Student: Which surface of the target does this nanobody cover?

Tutor: A patch of helices and adjoining loops on an archaeal dinitrogenase iron-molybdenum cofactor biosynthesis protein. Every structure and outcome we discuss comes from computation, not measurement.

Student: Here are the sequences, each numbered sequentially rather than by an antibody scheme.

Target: MKKIAFPVNDQKGIDGTISGHFGAAKYFFLVDVDEQSRDVKDQSFIDNPPHSLGGCMMPVRLLAENGANMLVVGGIGMRPLMGFRQAGITVMHNSNPDVTIGALVKDLDKLPIIDQSTCGGH

Starting binder: EVQLVESGGGLVQPGGSLRLSCAASGVTRSPLALGWFRQAPGKGREFVATHVRLKDGSRTNYADSVKGRFTISRDNAGNSVYLQMNSLRAEDTAVYYCLFLIFDPDDPDNLPPYWGQGTQVTVSS

This is the structural model for those sequences.
Amino acid sequence: MKKIAFPVNDQKGIDGTISGHFGAAKYFFLVDVDEQSRDVKDQSFIDNPPHSLGGCMMPVRLLAENGANMLVVGGIGMRPLMGFRQAGITVMHNSNPDVTIGALVKDLDKLPIIDQSTCGGH
Amino acid sequence: EVQLVESGGGLVQPGGSLRLSCAASGVTRSPLALGWFRQAPGKGREFVATHVRLKDGSRTNYADSVKGRFTISRDNAGNSVYLQMNSLRAEDTAVYYCLFLIFDPDDPDNLPPYWGQGTQVTVSS
Repeated sequence: MKKIAFPVNDQKGIDGTISGHFGAAKYFFLVDVDEQSRDVKDQSFIDNPPHSLGGCMMPVRLLAENGANMLVVGGIGMRPLMGFRQAGITVMHNSNPDVTIGALVKDLDKLPIIDQSTCGGH
Repeated sequence: EVQLVESGGGLVQPGGSLRLSCAASGVTRSPLALGWFRQAPGKGREFVATHVRLKDGSRTNYADSVKGRFTISRDNAGNSVYLQMNSLRAEDTAVYYCLFLIFDPDDPDNLPPYWGQGTQVTVSS
């Protein structure tokens, strides 16, 4: 069982798309996925506090404390990337902003892992 | 001052087992995460395993390369973390580093990692 986080600006769930700026997203959509079947076993949303309250590192604490194993982003700065790696959260890259979260879950093993910052963001 | 000391490394044959320990001193707040990273020669430091504090309990996470072979644990006092390594392979050869990730509630942008000095694990026939 994997818990996968997706930054989102609405609550459309698996029919929605990820936000382009993970740290500025209004919510994180959390999906529990069976690793073998890729079946969605649970879904939930958590609020992402405004960036000014927690800086760029608050999402690291938030996702770690909520048990995320993986995070799928369009881009991420170096500080939060290192924080996620240190907390044991794998960061995956999605280059297509029009792909639904449902499709990302089905093709999760095809997403490349980010090992260096791919998009500078504050 | 937080200090971490790893122990339990050594030379072992393929298929063997080792148990790494990490003892912490100077820890005044419960860590968000306790973990193990490793660094093979000529490579960057890579994630191995973490034990993460949740709002309601805890969770362990493992790199895919070690899943099913390695087990992270901690003692009930909370100042030691362990890595049980079974079915060791040559590619597990590395310096293993203990990590404590301690959140500062007064500065949410301050989440410094605390690292040990490392312990060498060598898997060779």

Calling the best design so far the template, what happens if we swap its leucine 111 to valine?

Tutor: That is a large predicted loss. Leu111 in CDR3 rests against target Val60, and the mutant has no reliable docked structure. Valine may be too short to reach that hydrophobic partner.

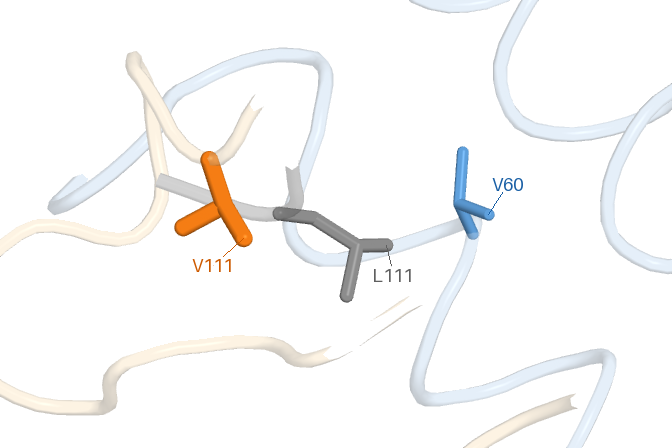
Leucine 111 to valine near target Val60, with the old side chain gray, the new one orange and the target blue. In every panel, a dashed line is a polar contact in that particular model; only those that persist from model to model count as bonds in the text.

Student: What about leucine 54 to asparagine in CDR2?

Tutor: It is expected to be a weaker binder. Leu54 lies against target Glu65, perhaps covering its nonpolar stem, a job less suited to asparagine. The mutant's placement is uncertain.

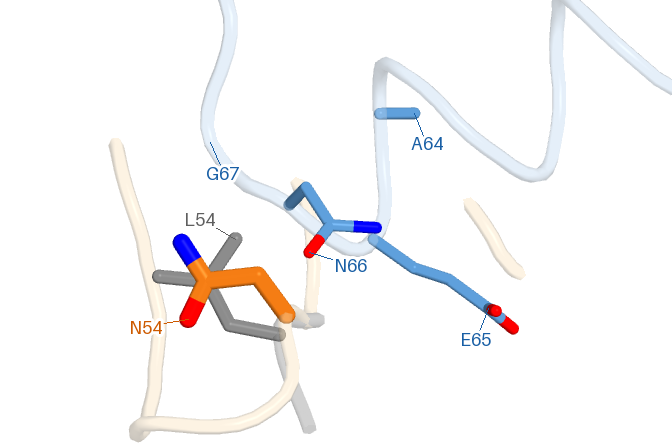
Leucine 54 to asparagine beside target Ala64, Glu65, Asn66 and Gly67.

Student: And its neighbor, arginine 53 to asparagine?

Tutor: The swap is predicted to be neutral, so arginine stays. A salt bridge to target Glu65 dwindles to a grazing contact, while binder Phe103 picks up target Met58. That charge pair seems dispensable.

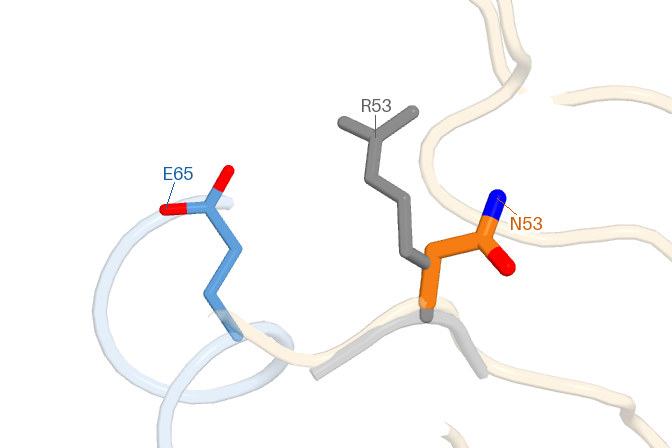
Arginine 53 to asparagine beside target Glu65.

Student: How does valine 52 to threonine fare?

Tutor: It is predicted to bind more weakly. Val52 in CDR2 meets target Ala64. Threonine replaces a methyl with a hydroxyl, plausibly a poor match for alanine, though no dependable structure confirms this.

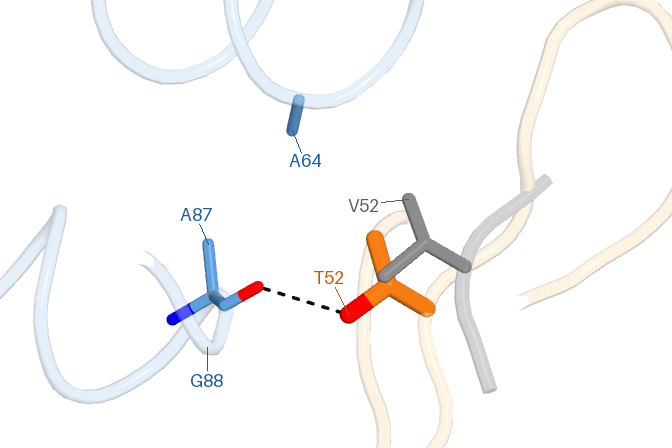
Valine 52 to threonine near target Ala64, Ala87 and Gly88.

Student: Suppose we combine valine 52 to phenylalanine, arginine 59 to glutamate and aspartate 109 to tyrosine?

Tutor: That is predicted to be strongly deleterious. In the template, Arg59 hydrogen-bonds to the target's Gly67 backbone, while Asp109 in CDR3 bonds to its Cys56 and Met57 backbone and pairs with its Arg79. The mutant cannot be placed reliably, and we cannot separate added bulk from altered charge.

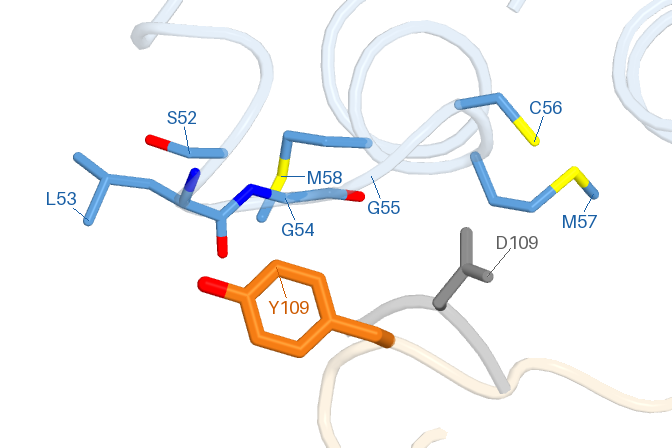
Aspartate 109 to tyrosine, overlaid on the template's pose, near target Gly55, Cys56 and Met57.

Student: What does leucine 99 to serine do in CDR3?

Tutor: It gives a predicted gain and becomes the template. Serine largely gives up leucine's contact with target Gln86, but binder Thr50 now hydrogen-bonds to that residue's backbone. Binder Val52 shifts from target Ala64 to Ala87 and binder Leu111 reaches target Met57, although binder Leu101 and Pro113 lose packing. The benefit may come from this resettling.

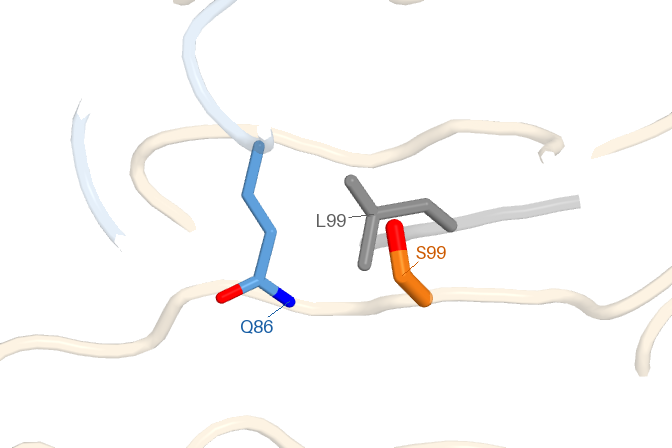
Leucine 99 to serine beside target Gln86.

Student: Then proline 113 to phenylalanine, also in CDR3?

Tutor: This mutant is predicted to bind far more weakly. Proline only brushes target Gln86, whereas the ring contacts target Met82, Gly83 and Gln86. However, binder Pro108 leaves target Gly54, and binder Asp109 loses its bond to target Cys56. Disturbing the loop may outweigh the new packing.

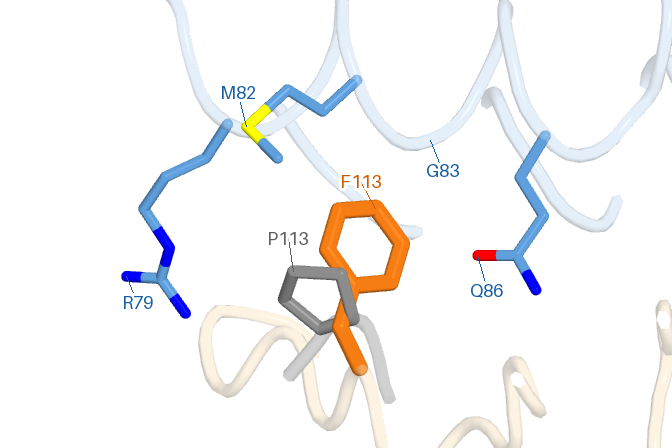
Proline 113 to phenylalanine among target Arg79, Met82, Gly83 and Gln86.

Student: And phenylalanine 103 to valine in the same loop?

Tutor: It is expected to be a stronger binder, and Val103 joins Ser99 in the template. Phenylalanine lies against target Met58 and Arg61; valine meets target Met57 and Arg61 and hydrogen-bonds to the arginine through its backbone. Binder Pro105 also reaches that arginine. Despite some packing lost elsewhere, the smaller residue may seat the loop better.

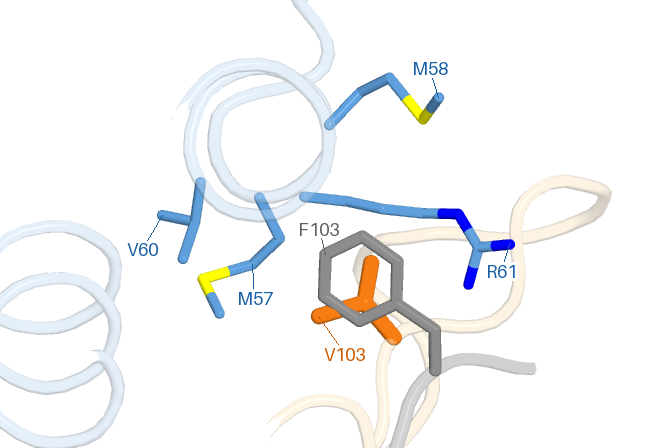
Phenylalanine 103 to valine near target Met57, Met58, Val60 and Arg61.

Student: What about lysine 55 to leucine in CDR2?

Tutor: Predicted binding is about unchanged, and lysine stays. Leucine loses a hydrogen bond to target Asn66 but keeps the packing and backbone-to-backbone bond with target Glu65, which apparently need no positive charge.

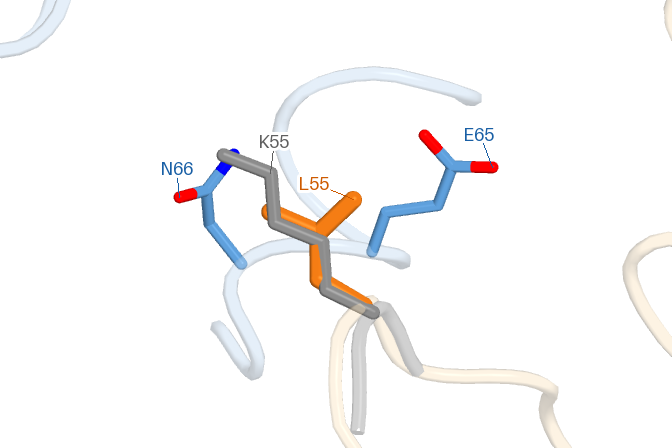
Lysine 55 to leucine beside target Glu65 and Asn66.

Student: How about alanine 33 to valine, leucine 101 to threonine and aspartate 109 to glutamate together?

Tutor: The predicted loss is large, with no trustworthy docking. In the template, Ala33 grazes target Gln86 and Ala87, Leu101 covers target Gly83 and Gln86, and Asp109 bonds to target Met57 and Arg79. Any of these swaps could spoil the fit.

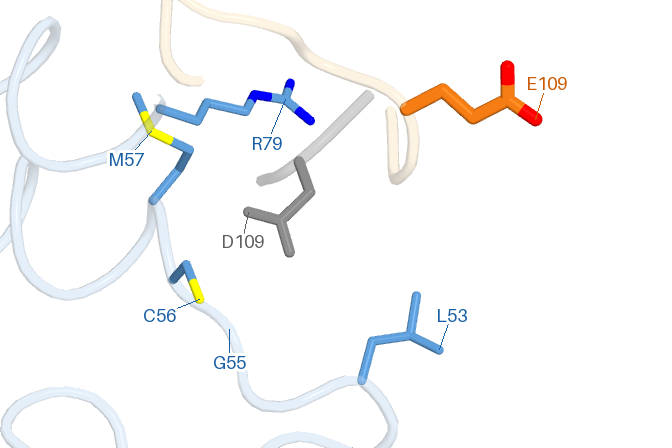
Aspartate 109 to glutamate, overlaid on the template's pose, near target Cys56, Met57 and Arg79.

Student: What follows from threonine 50 to leucine in CDR2?

Tutor: It is predicted to be deleterious. Leucine touches target Gln86 but lacks the hydroxyl to bond with its backbone, a likely cause. Contacts from binder Asn61 to target Gly88 and binder Trp115 to target Met82 also disappear.

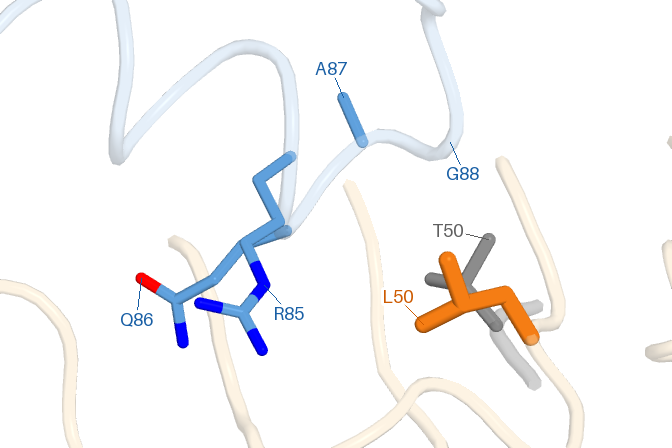
Threonine 50 to leucine near target Arg85, Gln86, Ala87 and Gly88.

Student: What does proline 113 to phenylalanine do with Val103 present?

Tutor: Again it brings a large predicted loss. The ring reaches target Met57, Arg79, Met82 and Gln86, but binder Leu101 loses target Gly83 and Gln86, and binder Val103 loses target Met57. It seems to compete with its own neighbors.

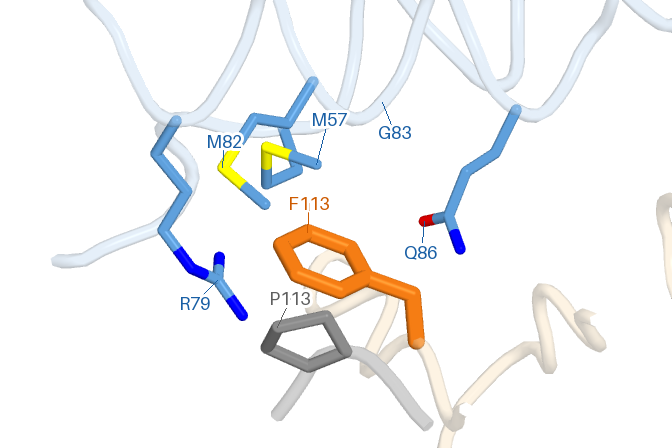
Proline 113 to phenylalanine among target Met57, Arg79, Met82 and Gln86.

Student: And aspartate 109 to phenylalanine?

Tutor: The mutant is predicted to bind more weakly. Its backbone still bonds to target Arg79, but the hydrogen bond and packing with target Met57 vanish. A carboxylate can accept a bond from a backbone amide and a phenyl ring cannot replace it, which probably matters here.

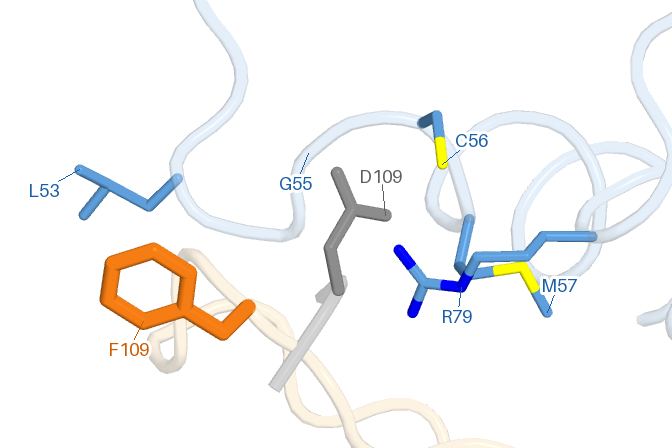
Aspartate 109 to phenylalanine near target Cys56, Met57 and Arg79.

Student: What about alanine 33 to valine alone, in CDR1?

Tutor: It is expected to be a much weaker binder. Valine presses on target Ala87, while binder Thr50 loses its bond to target Gln86, and binder Asn61 and Trp115 lose packing. Even modest bulk may wedge the surfaces apart here.

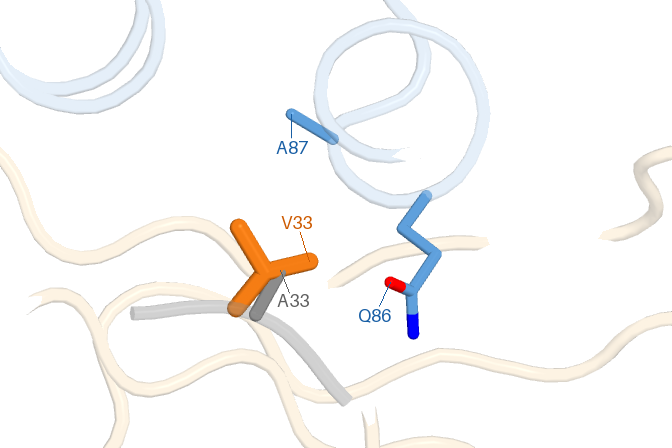
Alanine 33 to valine beside target Gln86 and Ala87.

Student: Suppose we take alanine 33 to asparagine, valine 52 to glycine and aspartate 109 to leucine?

Tutor: That is predicted to be severely deleterious, and its binding position is unresolved. It enlarges Ala33, removes the side chain resting on target Ala87 and discards the carboxylate near target Met57. Each is a plausible contributor.

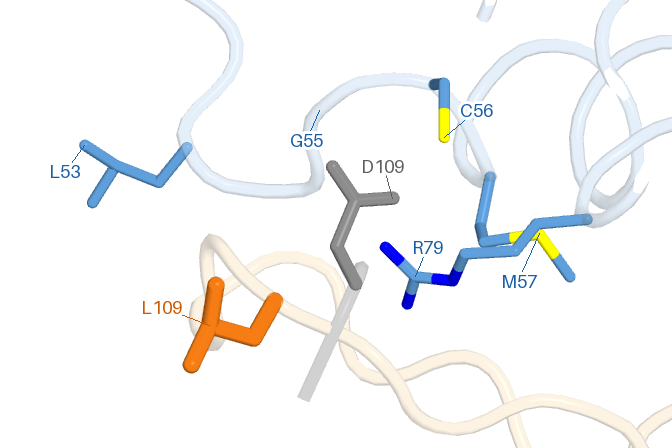
Aspartate 109 to leucine near target Gly55, Cys56, Met57 and Arg79.

Student: How does arginine 59 to tyrosine fare in CDR2?

Tutor: It is predicted to bind much more weakly. Arginine hydrogen-bonds to the backbone of target Gly67 and Ala68, while tyrosine bonds to target Asn69 instead. Arginine's flexible reach and fan of donors probably suit this loop's carbonyls better.

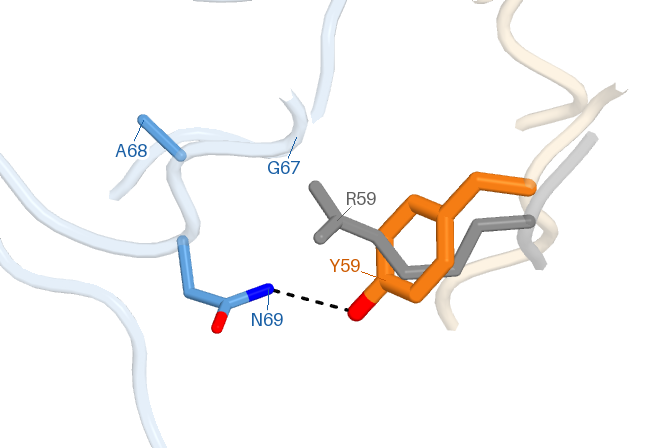
Arginine 59 to tyrosine beside target Gly67, Ala68 and Asn69.

Student: And serine 99 to aspartate, leucine 101 to glycine and tyrosine 114 to methionine?

Tutor: These CDR3 swaps give a large predicted loss and no convincing complex. Binder Ser99 and Tyr114 only skim target Gln86, while Leu101 rests on it and target Gly83. Stripping that packing or burying a charge could be responsible.

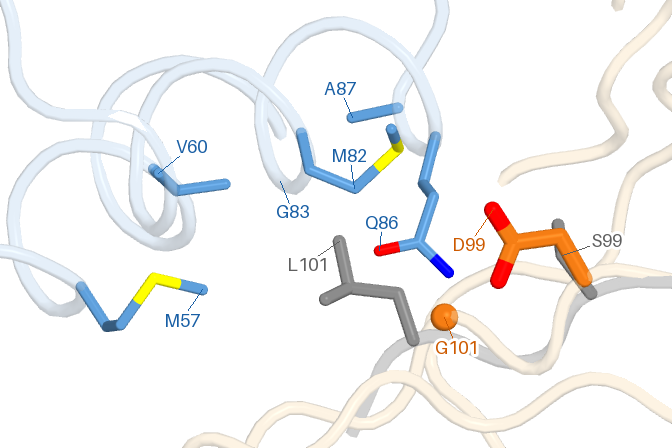
Leucine 101 to glycine and serine 99 to aspartate, overlaid on the template's pose, near target Gly83, Gln86 and Ala87.

Student: What about leucine 32 to valine, serine 99 to tyrosine and proline 113 to phenylalanine?

Tutor: This mutant is predicted to bind more tightly and becomes the template. In CDR1, Val32 keeps target Arg61 but releases target Val60, Ala64 and Glu65. Tyr99 lies against target Gln86 and bonds to its backbone, while Phe113 spans target Met57, Arg79, Met82, Gly83 and Gln86. Binder Arg59 gains a bond to the target's Ala87 backbone. Since Phe113 alone is a predicted loss, its companions may help accommodate it, but no single swap can take the credit.

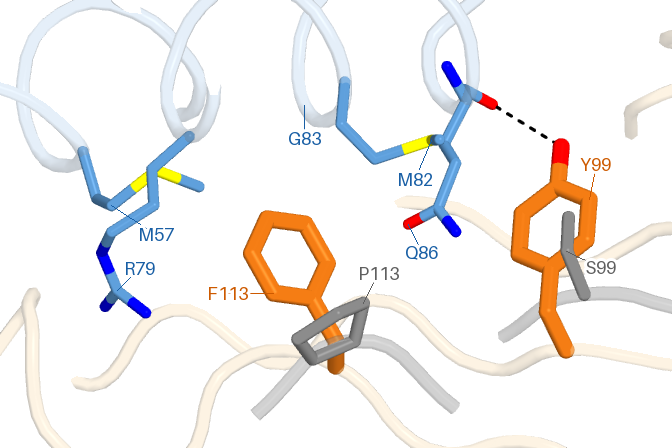
Proline 113 to phenylalanine and serine 99 to tyrosine near target Met57, Arg79, Met82 and Gln86.

Student: Which design comes out best overall?

Tutor: That one, expected to be a far stronger binder than the start. It carries Val32, Tyr99, Val103 and Phe113.

Final binder: EVQLVESGGGLVQPGGSLRLSCAASGVTRSPVALGWFRQAPGKGREFVATHVRLKDGSRTNYADSVKGRFTISRDNAGNSVYLQMNSLRAEDTAVYYCYFLIVDPDDPDNLPFYWGQGTQVTVSS

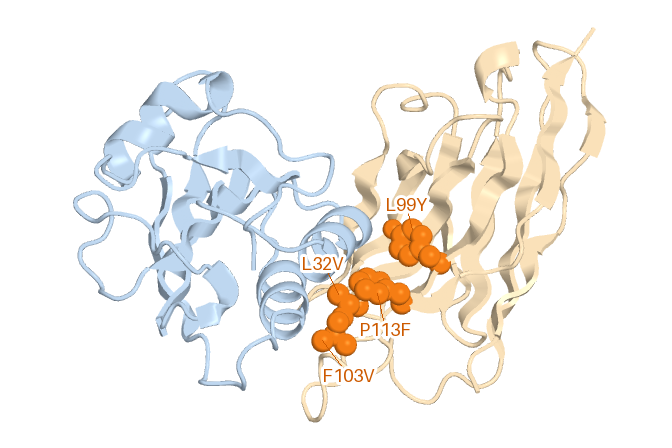
The final complex, with the target pale blue, the binder pale orange and side chains that differ from the start as orange spheres.

Student: So what does this target want from a binder?

Tutor: The predictions favor side chains that hydrogen-bond to its backbone: Thr50's hydroxyl at target Gln86, Arg59's guanidinium at target Gly67 and Ala68, and Asp109's carboxylate at target Met57. Around these, they favor a tiny Ala33, compact hydrophobic Val52 and Val103, and aromatic Tyr99 and Phe113 by the target's Gln86 helix when combined with Val32. Binder positions 53 and 55 each tolerate losing their charge.

They disfavor replacing those hydrogen-bonding groups with hydrophobic or aromatic ones, enlarging Ala33, adding Phe113 alone and, at least in the starting binder, shortening Leu111 or making positions 52 and 54 polar. Extra packing appears useful only when the surrounding loops can accommodate it.